The starting design is a 64-residue helical minibinder directed at a HEAT repeat domain-containing protein from Streptomyces, of which the sequence here may be a single domain.

Target: MTGPKSPTAWIESARQELDAPDAGRRDSCLEVVSDVLETGLLARDDAARDDAVRVVERLVAVALSDEGYELRESALHALCTATAPYELTHRVVAPLAAADGMEPLLLEYVLGVLGATGDRAALPAVGRFLRHHDSGVRREAADAVKELRWRLHPAREGTA

Starting design: PNEELYRYGEDVAREAVERGIGFAAVAAIVRDYASRFAPASVTKRIVRFARRKFDRYQRLKAMQ

All structures and binding outcomes described here are computed, not measured.

The binder lays helix 3 across an acidic, largely helical face of the target. At one end, binder K44 and R45 meet a patch formed by target D27, E31, E70 and E73. In the middle, binder F49 rests against target L105 and Y109. Further along, binder R52, K53, R56 and R59 pair with target glutamates, while binder L60 and M63 cover the stretch from target D143 to W150. Helix 1 of the binder adds a flanking strip that includes Y6 and R7. Each mutant is made from, and compared with, the working design, meaning the best sequence up to that point.

## Mutant 1: R45H

With R45H, the binder is predicted to bind more weakly, and R45 stays. This helix 3 arginine forms salt bridges with target D27 and E73 and a hydrogen bond to the backbone of target E70. Histidine hydrogen-bonds to target E73 and S74 but makes no salt bridge, suggesting that this acidic patch prefers a long, charged side chain.

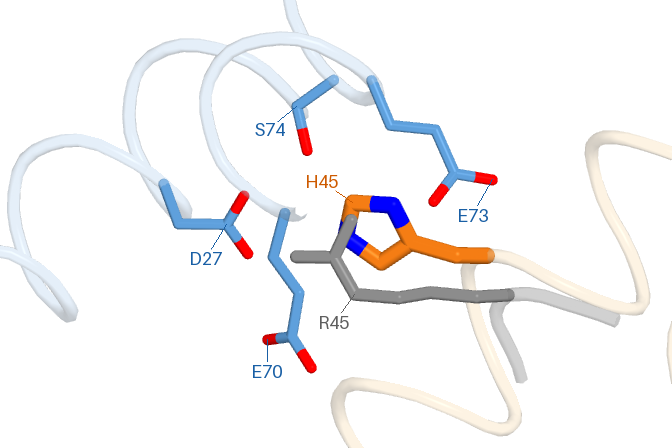
R45H beside target D27, E70, E73 and S74, with the old side chain gray, the new one orange and target residues blue. Each close-up shows one of several predicted models, with close polar atoms joined by dashes; the text counts only contacts that most of the models share.

## Mutant 2: R56L

R56L is predicted to bind more tightly and becomes the working design. The arginine, late in helix 3, forms salt bridges with target E140 and E147, whereas leucine only grazes these residues and target D143. Elsewhere, binder R48 gains a hydrogen bond to target S74. The contacts do not readily explain the gain, although leucine may ease crowding among the binder's positive charges.

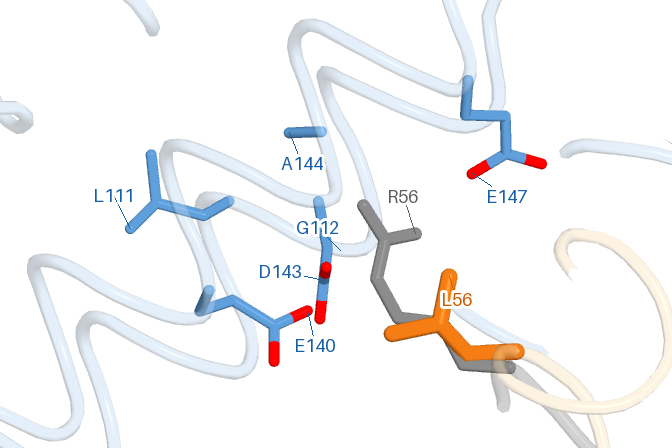
R56L with target L111, G112, E140, D143, A144 and E147.

## Mutant 3: L60K

The L60K mutant is predicted to bind far more weakly and is set aside. Near the end of helix 3, leucine lies against target D143, K146 and E147. Lysine gains a salt bridge to D143 but gives up K146 and E147. Charged residues also present hydrocarbon surface, which a branched, nonpolar side chain probably covers better.

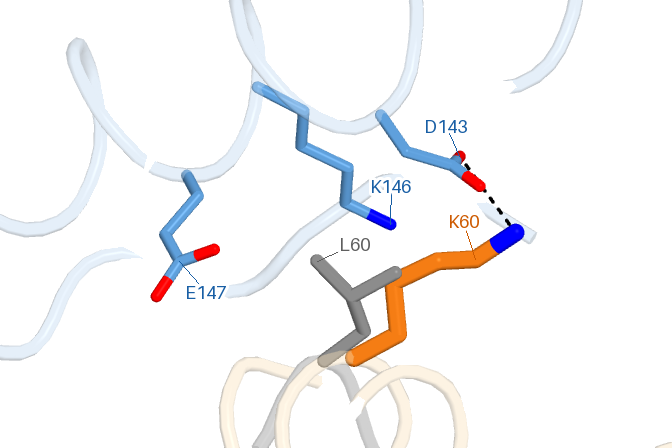
L60K with target D143, K146 and E147.

## Mutant 4: Q64R

Q64R leaves predicted binding about the same and is not kept. The binder's terminal glutamine has no lasting contact with the target, and arginine merely brushes target T159. This position appears to lie outside the useful interface.

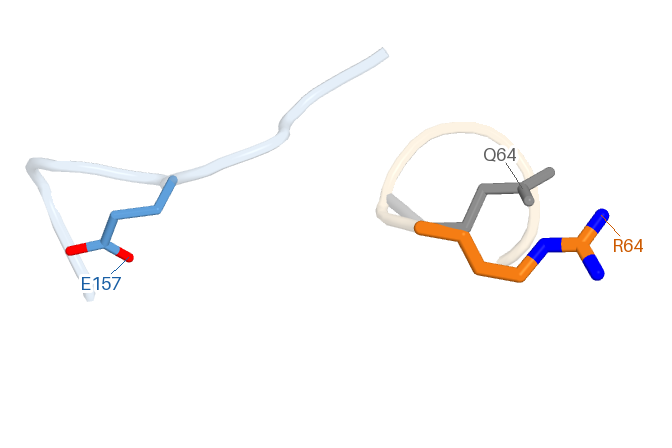
Q64R with target E157.

## Mutant 5: R59M

Carrying R59M, the design is expected to bind more weakly, so R59 remains. Methionine still touches target E147 from helix 3 but cannot reproduce the arginine's salt bridge to it. Binder L60 and M63 also lose some contact with the target, so the charge pair may help seat this end of the helix.

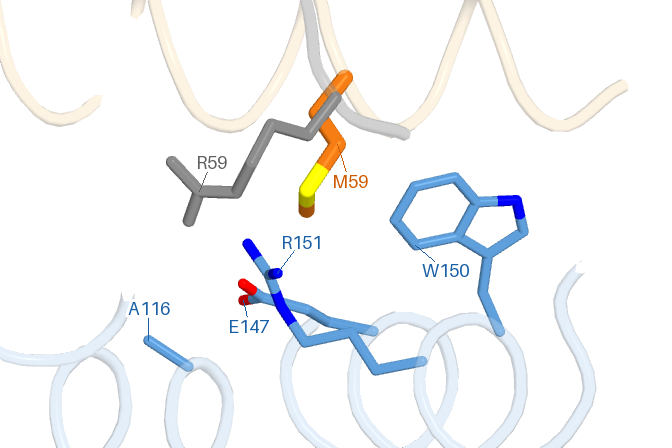
R59M with target A116, E147, W150 and R151.

## Mutant 6: D55R

Predicted binding is essentially unchanged by D55R, which is not carried forward. The helix 3 aspartate has no stable partner on the target, while arginine reaches target E38 to form a salt bridge. An exposed ion pair may gain little over leaving its charges in water.

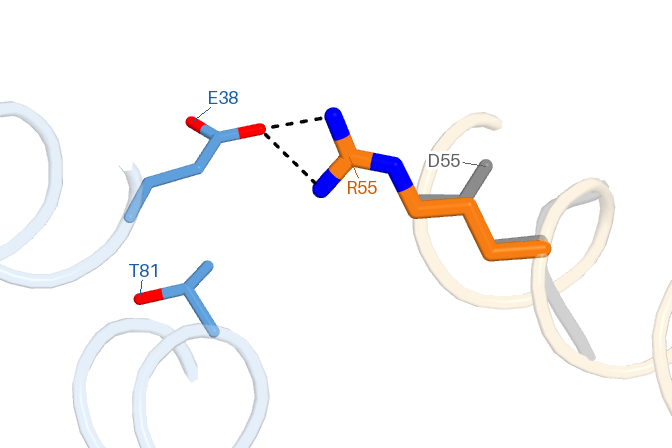
D55R with target E38 and T81.

## Mutant 7: R7K and K53G

Together, R7K and K53G make little difference to predicted binding, and neither is adopted. Binder R7 in helix 1 pairs with target E108, and binder K53 in helix 3 pairs with target E108 and E140. Neither replacement holds a persistent contact. These salt bridges seem dispensable in this setting, although the substitutions are not tested separately.

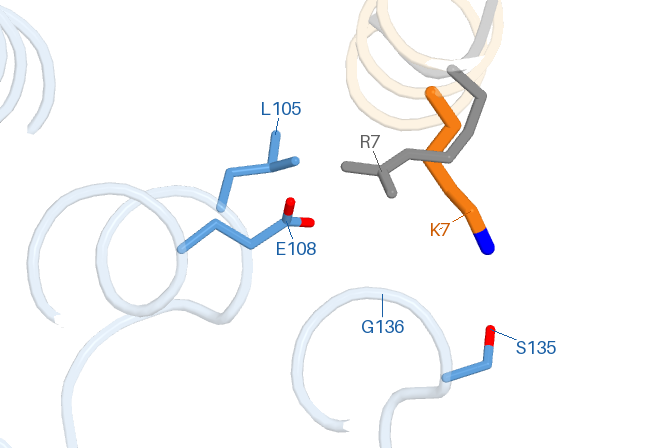
R7K with target L105, E108, S135 and G136.

## Mutant 8: R14K and R45K

The combination of R14K and R45K is predicted to bind more weakly and is dropped. In helix 1, K14 avoids the arginine's close approach to the like charge of target R139. In helix 3, K45 keeps the salt bridge to target D27 but loses the one to target E73, along with packing against target E70. Losing arginine's broad guanidinium group at position 45 is the likelier cause, though this pair does not isolate it.

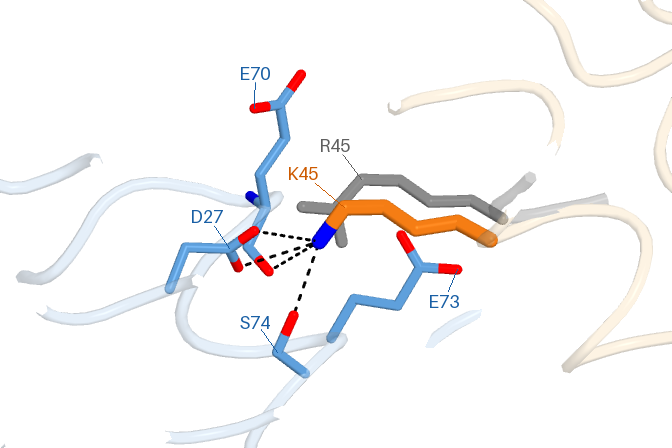
R45K with target D27, E70, E73 and S74.

## Mutant 9: V42E and R52H

With V42E and R52H, both in helix 3, the binder is predicted to bind more tightly, and both join R56L in the working design. Position 42 has no regular target contact before or after. Histidine at 52 stays against target Y109, leaves target C80, exchanges the salt bridge to target E140 for a hydrogen bond, and hydrogen-bonds to the backbone of target E108.

Nearby, binder F49 gains contact with target E108 and a backbone hydrogen bond to target Y109. A more compact residue at 52 may let the helix settle, while E42 may offset the helix's positive charge. The gain cannot be assigned to either alone.

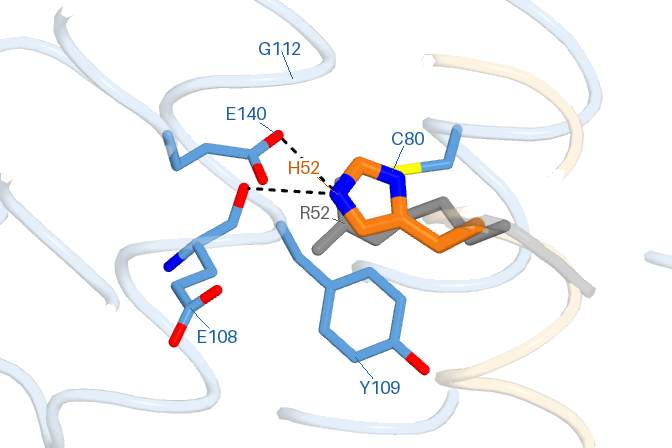
R52H with target C80, E108, Y109, G112 and E140.

## Mutant 10: F49S

F49S is predicted to bind much more weakly, and F49 is retained. From the middle of helix 3, the phenyl ring sits against target L105, E108 and Y109. Serine preserves only the backbone hydrogen bond to Y109, and binder H52 loses its bond to the target backbone. A small polar residue presumably leaves this hydrophobic patch uncovered.

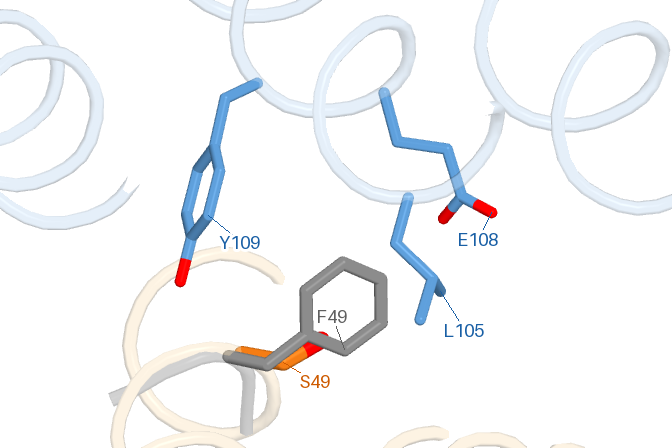
F49S with target L105, E108 and Y109.

## Mutant 11: R48L and R51N

Pairing R48L with R51N gives comparable predicted binding, so the working design stands. These helix 3 arginines form salt bridges with target E73 and E38, respectively. The bridges disappear, but both new residues lie against target H77, and the asparagine also hydrogen-bonds to it. Either this contact compensates or the original bridges contribute little.

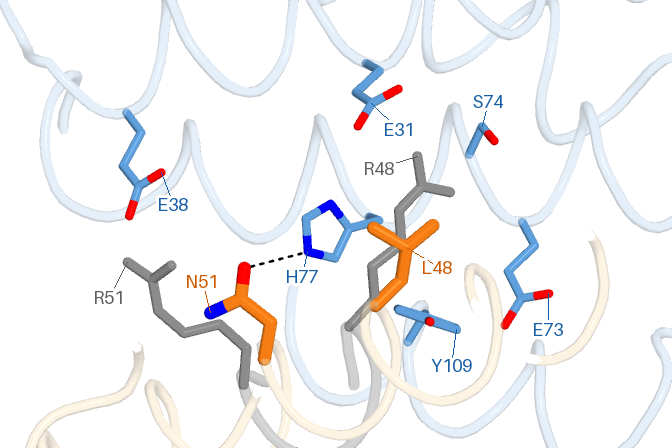
R48L and R51N with target E31, E38, E73, S74, H77 and Y109.

## Mutant 12: E10D

E10D has no appreciable effect on predicted binding and is left out. The helix 1 glutamate pairs with target R139 but also lies near the like charge of target E108. The shorter aspartate loses the pairing while remaining near E108, which suggests that this flanking salt bridge is worth little.

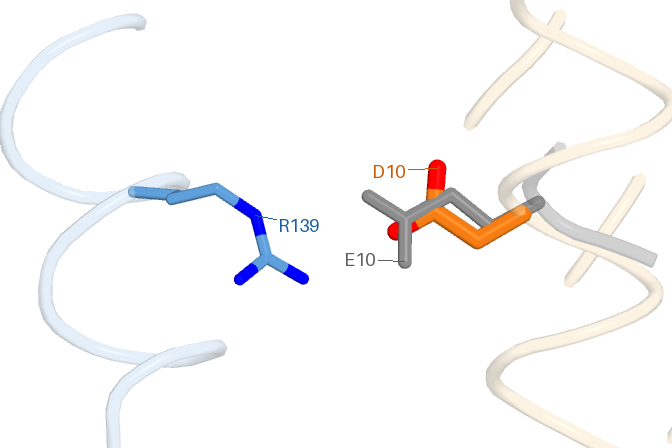
E10D with target R139.

## Mutant 13: L56R and L60Q

The mutant bearing L56R and L60Q is expected to bind more weakly, and both helix 3 leucines stay. Arginine, restored at 56, forms salt bridges with target E140 and D143. Glutamine at 60 only skims D143 and loses target K146 and E147. The effects are not separated here, but the result agrees with the earlier single substitutions, which favor leucine at each position.

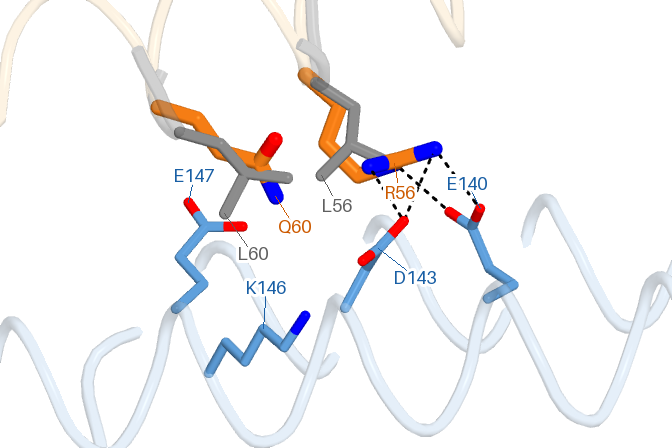
L56R and L60Q with target E140, D143, K146 and E147.

## Mutant 14: Y6Q

After Y6Q, the binder is predicted to bind more weakly, so Y6 is kept. Tyrosine and glutamine both touch target L105 from helix 1, and the contacts alone do not account for the difference. A rigid aromatic ring plausibly offers that leucine a better surface than a flexible amide does.

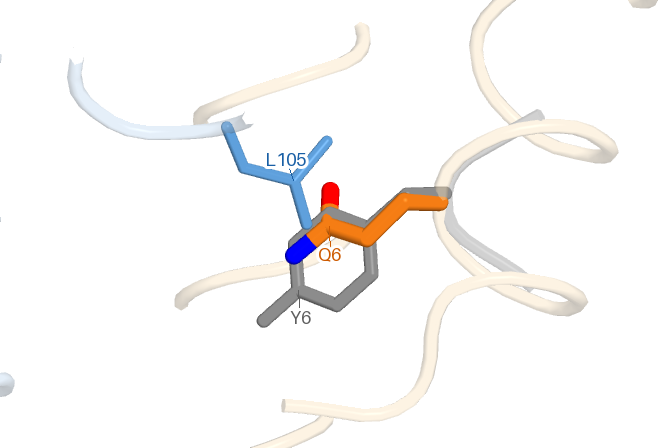
Y6Q with target L105.

## Mutant 15: R48H

R48H is predicted to bind about as tightly as the working design and does not replace it. Histidine remains against target H77, trading the arginine's salt bridge to target E73 and hydrogen bond to target S74 for hydrogen bonds to target E31 and E73. Every residue tried at this helix 3 position touches H77, and a positive charge appears optional.

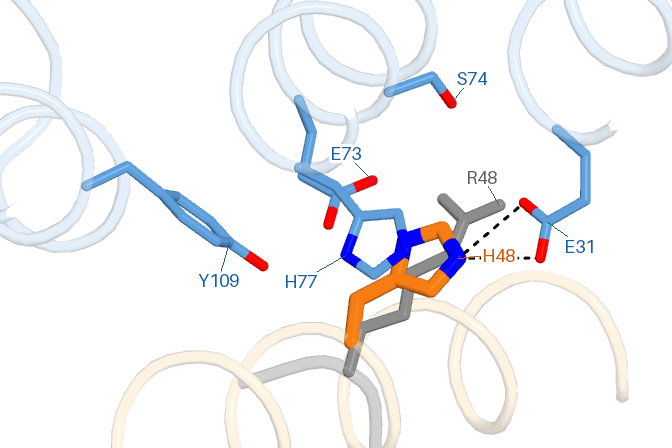
R48H with target E31, E73, S74, H77 and Y109.

## Mutant 16: K44N and K53Q

K44N and K53Q yield a mutant predicted to bind more weakly, and both helix 3 lysines remain. Asparagine at 44 loses the salt bridge to target E31, while glutamine at 53 holds target E108 and E140 through hydrogen bonds in place of salt bridges. The tolerance of K53G in mutant 7 points toward position 44, though that comparison involves a different background and an accompanying substitution.

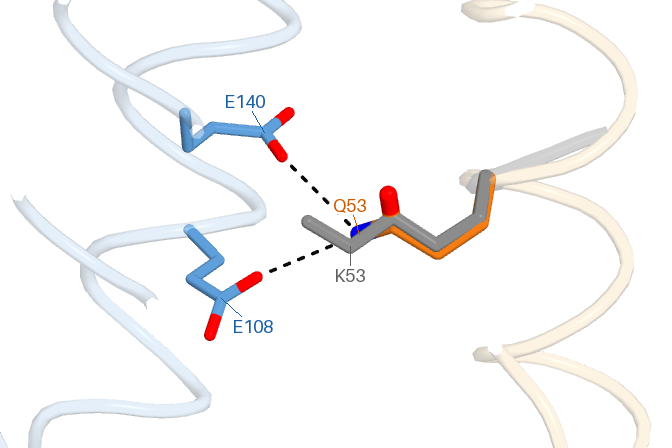
K53Q with target E108 and E140.

## Mutant 17: R7H and H52Q

Predicted binding holds roughly level with R7H and H52Q, and neither is taken up. In helix 1, H7 replaces the salt bridge to target E108 with a hydrogen bond. In helix 3, Q52 loses the histidine's hydrogen bonds but nestles against target H77, C80 and Y109. Those particular bonds therefore seem replaceable, perhaps by packing from another medium-sized, neutral residue.

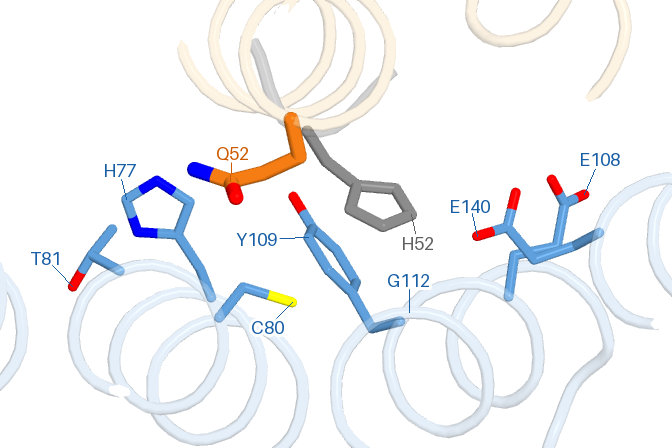
H52Q with target H77, C80, T81, E108, Y109, G112 and E140.

## Mutant 18: F49V

The F49V mutant is predicted to bind far more weakly and is discarded. Valine keeps contact with target L105 but no longer reaches target E108 or Y109, and binder H52 again loses its hydrogen bond to the target backbone. Taken with F49S, this suggests that position 49 needs the size and flat face of the ring as well as its hydrophobicity.

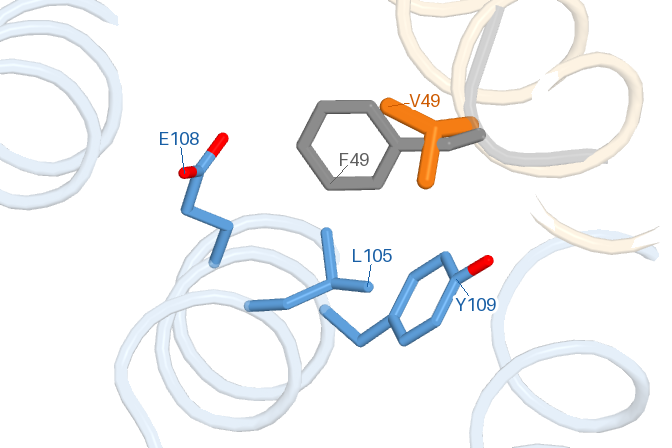
F49V with target L105, E108 and Y109.

## The resulting design

The best design of the series carries V42E, R52H and R56L. It is predicted to bind far more tightly than the starting design, and its interface is modelled with confidence.

Final design: PNEELYRYGEDVAREAVERGIGFAAVAAIVRDYASRFAPASETKRIVRFARHKFDLYQRLKAMQ

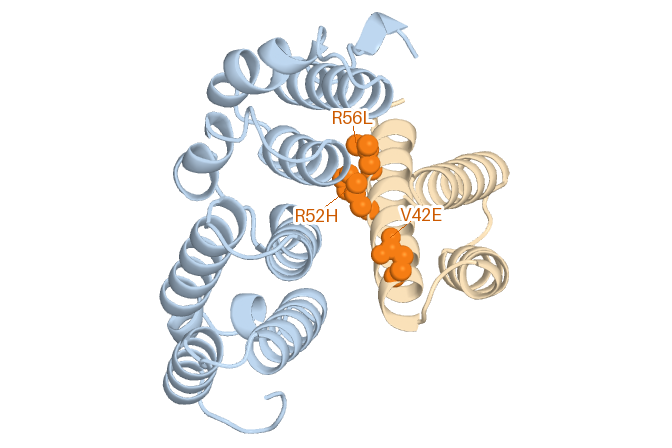
The whole final complex, with the target pale blue, the binder pale orange and the side chains introduced by V42E, R52H and R56L as orange spheres.

## What the predictions favor

Although this target face is acidic, the predictions depend most on nonpolar packing from helix 3. They favor phenylalanine at binder position 49, over target L105 and Y109, and leucine at 60, across target D143, K146 and E147. Leucine is also preferred to arginine at binder position 56, and tyrosine to glutamine at 6. A medium-sized polar residue suits binder position 52, with the caveat that it is only seen alongside E42.

Positive charge is favored at particular binder sites: arginine at 45 by target E70 and E73, arginine at 59 by target E147, and probably lysine at 44 by target E31. Binder positions 7, 10, 48, 51, 55 and 64 tolerate the substitutions tried. The predictions argue against shrinking the residue at 49, placing a polar or charged one at 60, or adding arginines simply because a target carboxylate is within reach.